Shaping a nanobody against a deazaflavin-dependent oxidoreductase

The target is a nitroreductase family deazaflavin-dependent oxidoreductase from a Gammaproteobacteria bacterium.

Target sequence: MNAFNKPVIDEFRANSGKVGGDFEGAQLLLLNTIGAKTGSTRTVPLVYTRDGERIIIVASFGGAATDPPWFLNLSKNPDVVVEMPGDTFKARATILEEPERTRQFERMAAGMPFFNDYQANTERVIPVVALSR

Starting nanobody: QVQLQESGGGLVQAGGSLRLSCTASGRFFRFFTVGWFRQAPGKEREFVATVNYFGLRTDYADSVKGRFTISRDNAKNTVYLQMNSLKPEDTAVYYCAALTGVMKDGKYPTAYWGQGTQVTVSS

The site spans the target's loop from Asp22 to Gln27, a largely helical stretch from Met112 to Tyr118, and nearby residues such as Phe4 and Val47. Numbering is sequential along each chain and follows no antibody scheme. All structures and outcomes here are computed, and none is measured. Each round alters the incumbent, the best design so far.

Problem. Round 1 makes Phe32Asp/Tyr53Asn in the nanobody. Phe32, in CDR1, rests on the target's Pro113 and Phe114, and Tyr53, in CDR2, on its Gly62 and Tyr118. What follows when both rings go?

Solution. Predicted binding is far weaker, with no reliable pose. A charge against a nonpolar patch is a plausible cause, though the replacements are not separated.

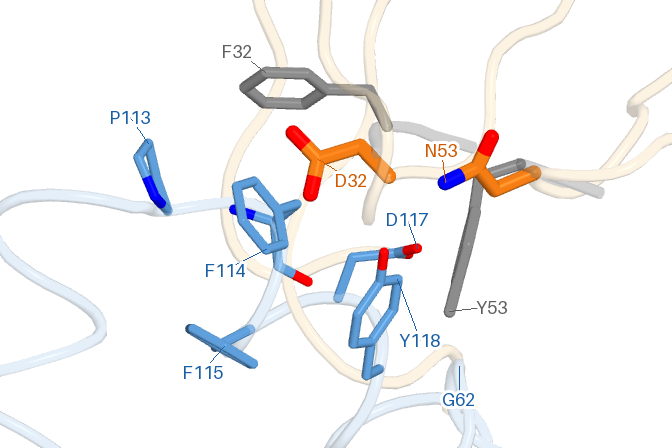
Phe32Asp/Tyr53Asn laid onto the earlier pose near Gly62, Pro113, Phe114 and Tyr118, with old side chains gray, new ones orange and target residues blue. Each close-up shows one of several predicted models, with close polar atoms joined by dashes; some don't hold up in repeat predictions, and the text doesn't count them.

Problem. Phe28, in CDR1, lies against the target's Ala26, Met112 and Phe114. How does Phe28His fare?

Solution. Predicted binding becomes much weaker, and the docking is uncertain. Histidine's smaller, more polar ring probably suits these greasy neighbours poorly.

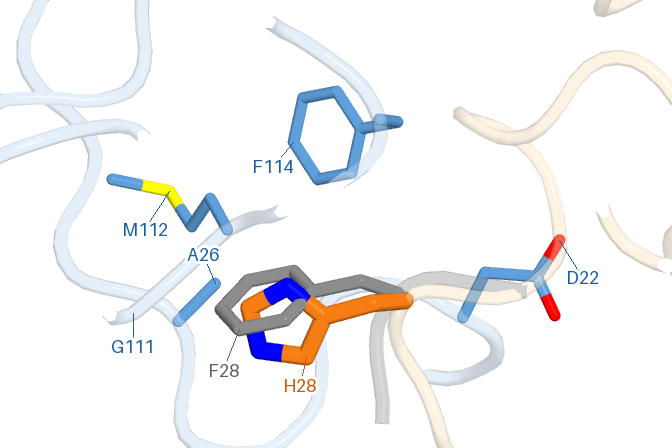
Phe28His overlaid on the earlier pose, by the target's Ala26, Met112 and Phe114.

Problem. In CDR2, Phe54 touches the target's Phe4, while Leu56 has no lasting contact. What does Phe54Tyr/Leu56Met do?

Solution. Predicted binding is about the same, so the incumbent stays. Tyr54 meets the target's Phe61 instead, apparently trading one aromatic partner for another, and Met56 finds no steady partner.

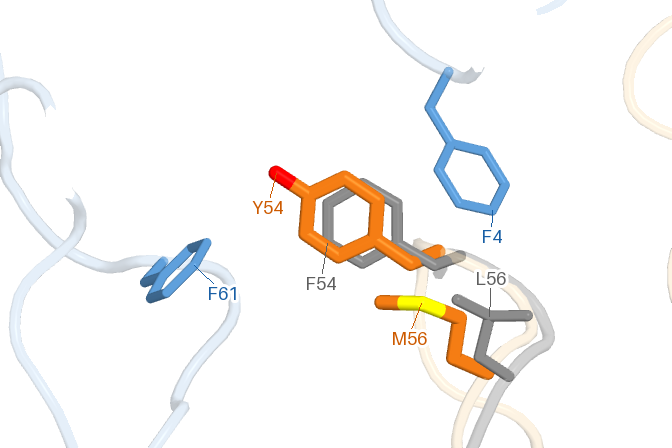
Phe54Tyr/Leu56Met with the target's Phe4 and Phe61.

Problem. In CDR1, Arg30 lies along the target's Asp22 and Phe23 and forms a salt bridge with Asp22. Phe31 touches the target's Phe23, Val47 and Phe114, and its backbone hydrogen-bonds to Tyr118. What comes of Arg30Asn/Phe31Leu?

Solution. Predicted binding is far weaker, and no pose can be trusted. Neutral asparagine cannot keep the salt bridge, which may matter, but this pair cannot assign blame.

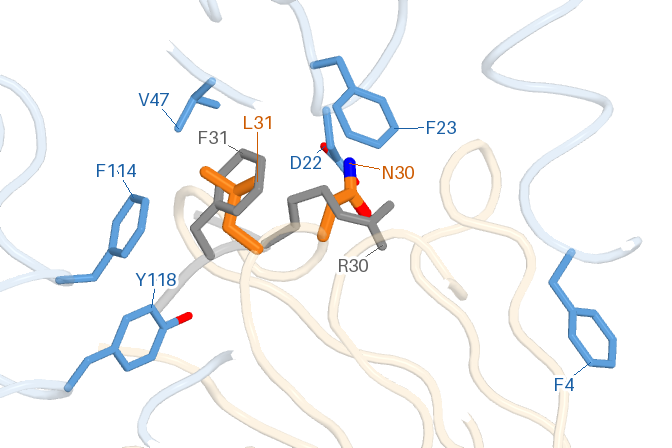
Arg30Asn/Phe31Leu near the target's Asp22, Phe23, Val47 and Phe114.

Problem. Tyr53Gly removes the side chain that meets the target's Gly62 and Tyr118. Which way does the prediction move?

Solution. Predicted binding is stronger, and this design becomes the incumbent. Gly53 makes no steady contact, so contacts do not explain the gain. Perhaps less bulk or a freer backbone helps the loop settle.

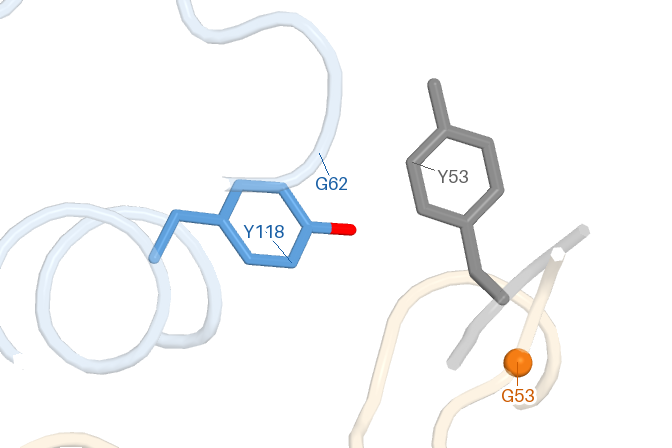
Tyr53Gly beside the target's Gly62 and Tyr118.

Problem. In CDR3, Leu99 leans on the target's Asp117 and Tyr112 on its Pro113. What happens with the larger rings of Leu99Phe/Tyr112Trp?

Solution. The pair gives much weaker predicted binding. Trp112 still meets Pro113, but Phe99 only grazes the target's Phe114 and Asp117. The pose shifts and the nanobody's Phe54 loses Phe4, suggesting that the added bulk displaces the binder.

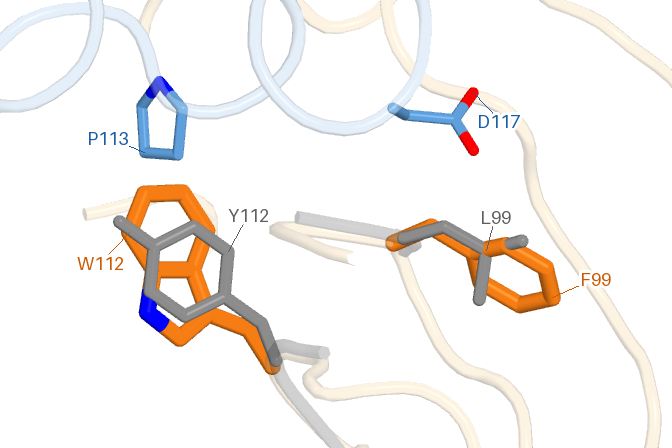
Leu99Phe/Tyr112Trp with the target's Pro113 and Asp117.

Problem. Thr100, also in CDR3, sits against the target's Pro113. What is the effect of Thr100Asn?

Solution. Predicted binding is far weaker, without a dependable pose. Asparagine lacks threonine's methyl group and compact branching, which may be what fits the proline ring.

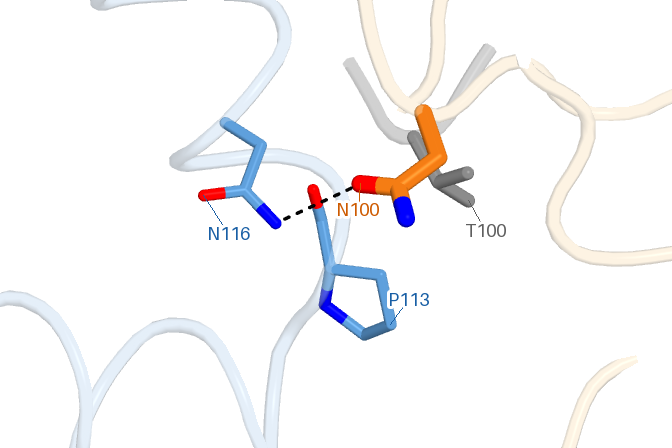
Thr100Asn near the target's Pro113 and Asn116.

Problem. The incumbent's Phe28 contacts the target's Ala26, Met112 and Phe114, while Phe31 contacts Phe23 and Phe114 and keeps its backbone bond to Tyr118. Where does Phe28Val/Phe31Glu lead?

Solution. It leads to much weaker predicted binding and an unresolved pose. Valine offers less surface and glutamate brings charge among aromatic rings, so either could be responsible.

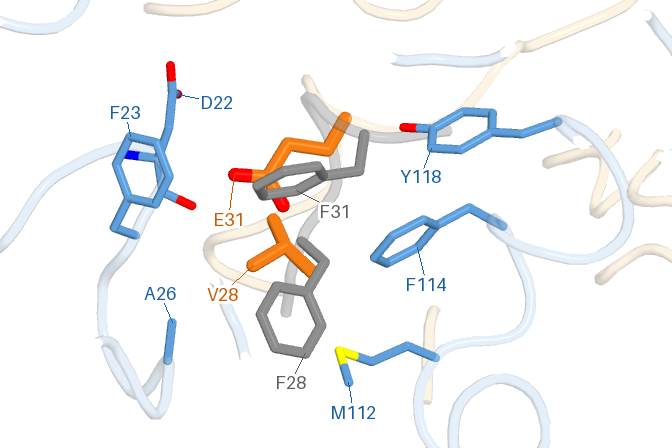
Phe28Val/Phe31Glu placed on the earlier pose, near the target's Phe23, Ala26, Met112 and Phe114.

Problem. Phe31Ile puts an aliphatic side chain where the ring meets the target's Phe23 and Phe114. How does it compare?

Solution. Predicted binding is far weaker, and the placement is doubtful. Being hydrophobic is evidently not enough. Isoleucine branches next to the backbone, which may distort the loop or its fit.

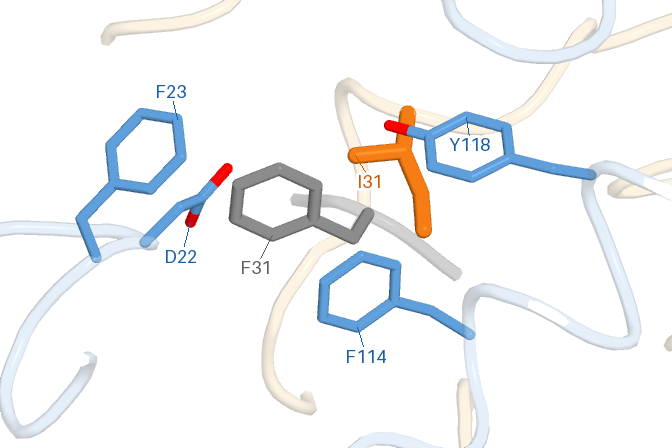
Phe31Ile with the target's Phe23, Phe114 and Tyr118.

Problem. Phe28Tyr/Phe31Leu changes the ring on the target's Ala26, Met112 and Phe114, and the ring on its Phe23 and Phe114. What is the result?

Solution. Predicted binding is far stronger, making this the incumbent, with Gly53 retained. Tyr28 keeps the old contacts, adds the target's Phe23 and Val47, hydrogen-bonds to the Gln27 backbone, and pairs backbone to backbone with Asp22. Leu31 preserves the contacts of Phe31. The nanobody's Arg27 now rests on Gly25 and Ala26, and its Phe29 gains a backbone hydrogen bond to Asp22.

The tyrosine hydroxyl may anchor the ring while leucine, branching farther out than isoleucine, leaves it room. Neither replacement is tested alone, so they share the credit. Leucine's presence here also points suspicion at Arg30Asn in round 4.

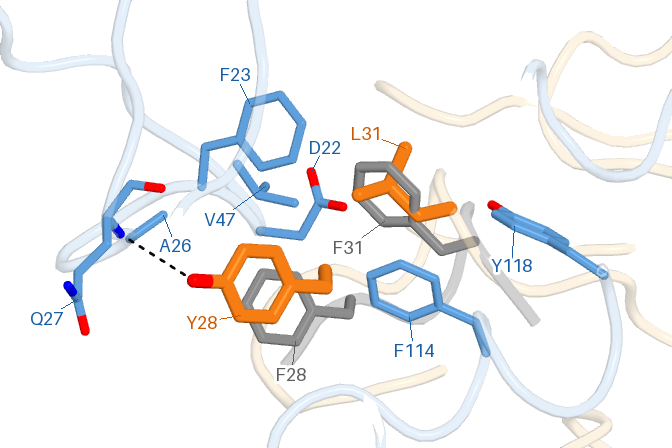
Phe28Tyr/Phe31Leu among the target's Asp22, Phe23, Gln27, Val47 and Phe114.

Problem. Phe32 covers the target's Pro113 and Phe114, and Leu99 touches its Asp117. What does Phe32Val/Leu99Met bring?

Solution. Much weaker predicted binding results, with no settled pose. Valine may be too short to cover the patch, although methionine could contribute too.

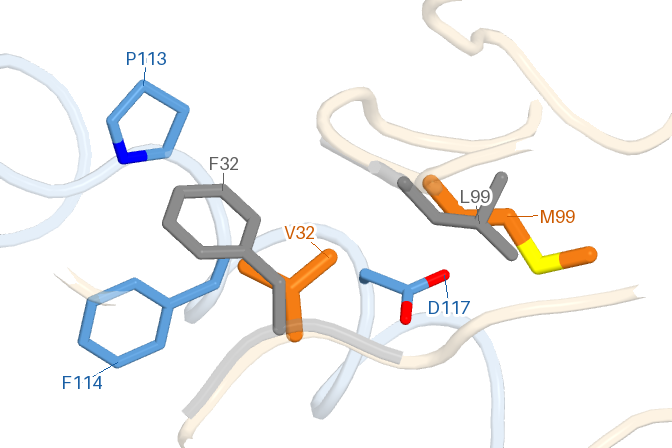
Phe32Val/Leu99Met by the target's Pro113, Phe114 and Asp117.

Problem. Tyr28 fills the space among the target's Phe23, Ala26, Val47, Met112 and Phe114 and bonds to Asp22 and Gln27, while Thr100 touches Pro113. How does Tyr28Thr/Thr100Ala perform?

Solution. Predicted binding is far weaker, and no convincing pose emerges. Both side chains shrink, and threonine's hydroxyl probably cannot reach as tyrosine's does. Their separate costs are unknown.

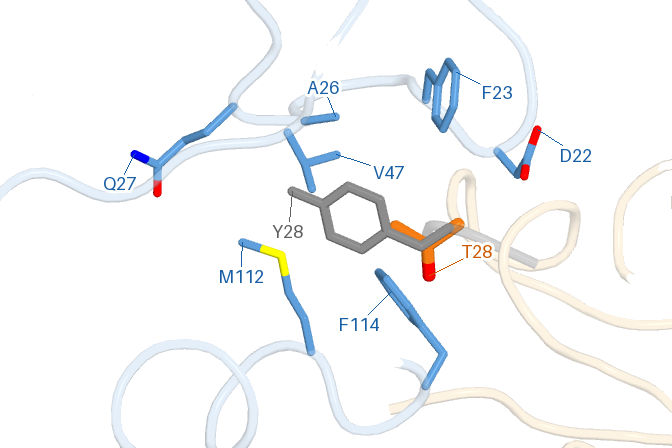
Tyr28Thr superposed on the earlier pose, near the target's Phe23, Gln27, Val47 and Phe114.

Problem. Phe29, in CDR1, touches the target's Asp22 and hydrogen-bonds to it through the backbone. Phe54 now contacts the target's Met1 and Phe4. What follows from Phe29Pro/Phe54Trp?

Solution. Predicted binding turns much weaker. Trp54 meets Phe4 and Gly62, but Pro29 has no steady contact. Tyr28 loses its backbone bond to Asp22, and Arg27 no longer rests on Gly25 and Ala26. Proline lacks a backbone NH and restricts the loop, making it the likelier cause, though unproven.

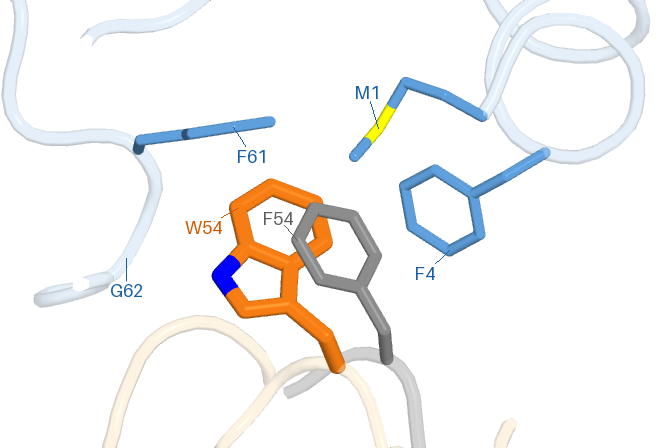
Phe54Trp with the target's Met1, Phe4, Phe61 and Gly62.

Problem. Phe29 meets the target's Asp22 and Leu99 its Asp117. What happens with Phe29Leu/Leu99Arg?

Solution. Predicted binding is far weaker, and the pose is unreliable. Arginine might be expected to pair with Asp117, but it may fit poorly there, or Phe29's ring may support CDR1. The round cannot distinguish these.

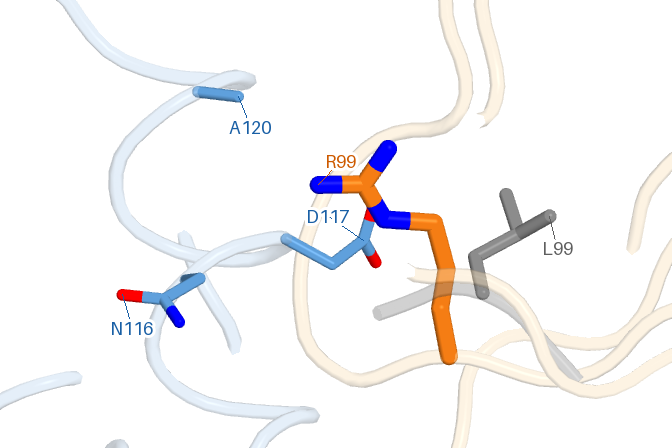
Leu99Arg set onto the earlier pose, near the target's Asn116, Asp117 and Ala120.

Problem. Thr100Ile exchanges a hydroxyl for an ethyl group beside the target's Pro113. How does that fare?

Solution. Predicted binding is weaker. Ile100 still touches Pro113, so the contacts leave the decline unexplained. Threonine's size or hydroxyl may matter as well as its branching.

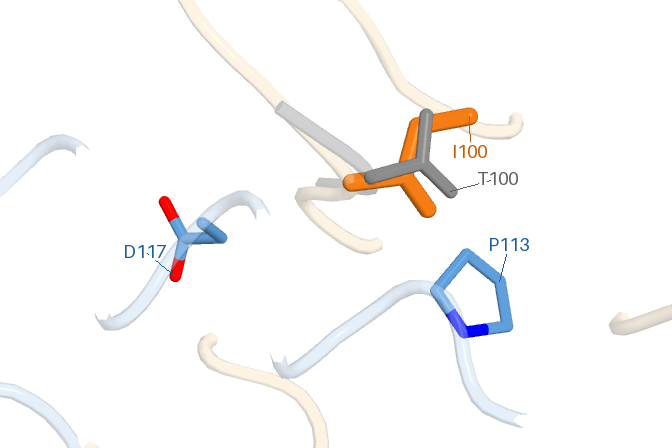
Thr100Ile beside the target's Pro113 and Asp117.

The best design overall comes from round 10 and carries Phe28Tyr/Phe31Leu/Tyr53Gly. Its predicted binding is far stronger than that of the starting nanobody, and its modelled interface is confident.

Final sequence: QVQLQESGGGLVQAGGSLRLSCTASGRYFRLFTVGWFRQAPGKEREFVATVNGFGLRTDYADSVKGRFTISRDNAKNTVYLQMNSLKPEDTAVYYCAALTGVMKDGKYPTAYWGQGTQVTVSS

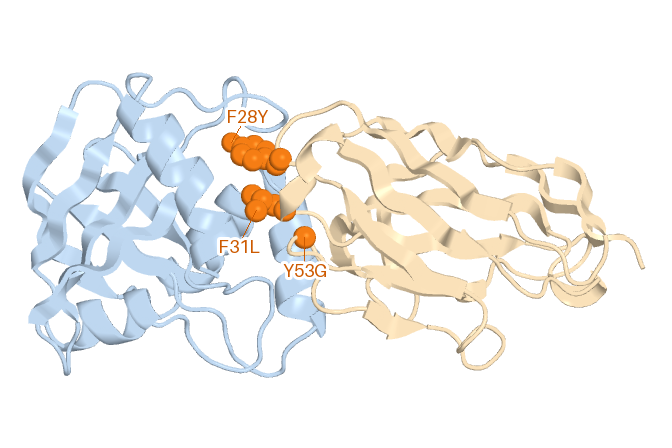
The final complex, with the target pale blue, the nanobody pale orange and side chains that differ from the start as orange spheres.

What does this target want? The predictions favor an interface carried by CDR1. They favor tyrosine at nanobody position 28 together with leucine at 31, against the nonpolar surface around the target's Phe23 and Phe114. They also favor a backbone at 28 to 30 that can hydrogen-bond to the target's Asp22, with Phe29 retained, Arg30 supplying a salt bridge and Phe32 covering Pro113 and Phe114. Nanobody Thr33 hydrogen-bonds to Asp117 but is never varied.

Elsewhere on the nanobody, the predictions favor glycine at 53, an aromatic at 54, leucine at 99, threonine at 100 and tyrosine at 112. Single replacements argue against His28, Ile31, Asn100 and, less sharply, Ile100. Paired replacements warn, with less certainty, against small side chains at 28 or 32, acids at 31 or 32, proline at 29, losing Arg30 and adding bulk to CDR3.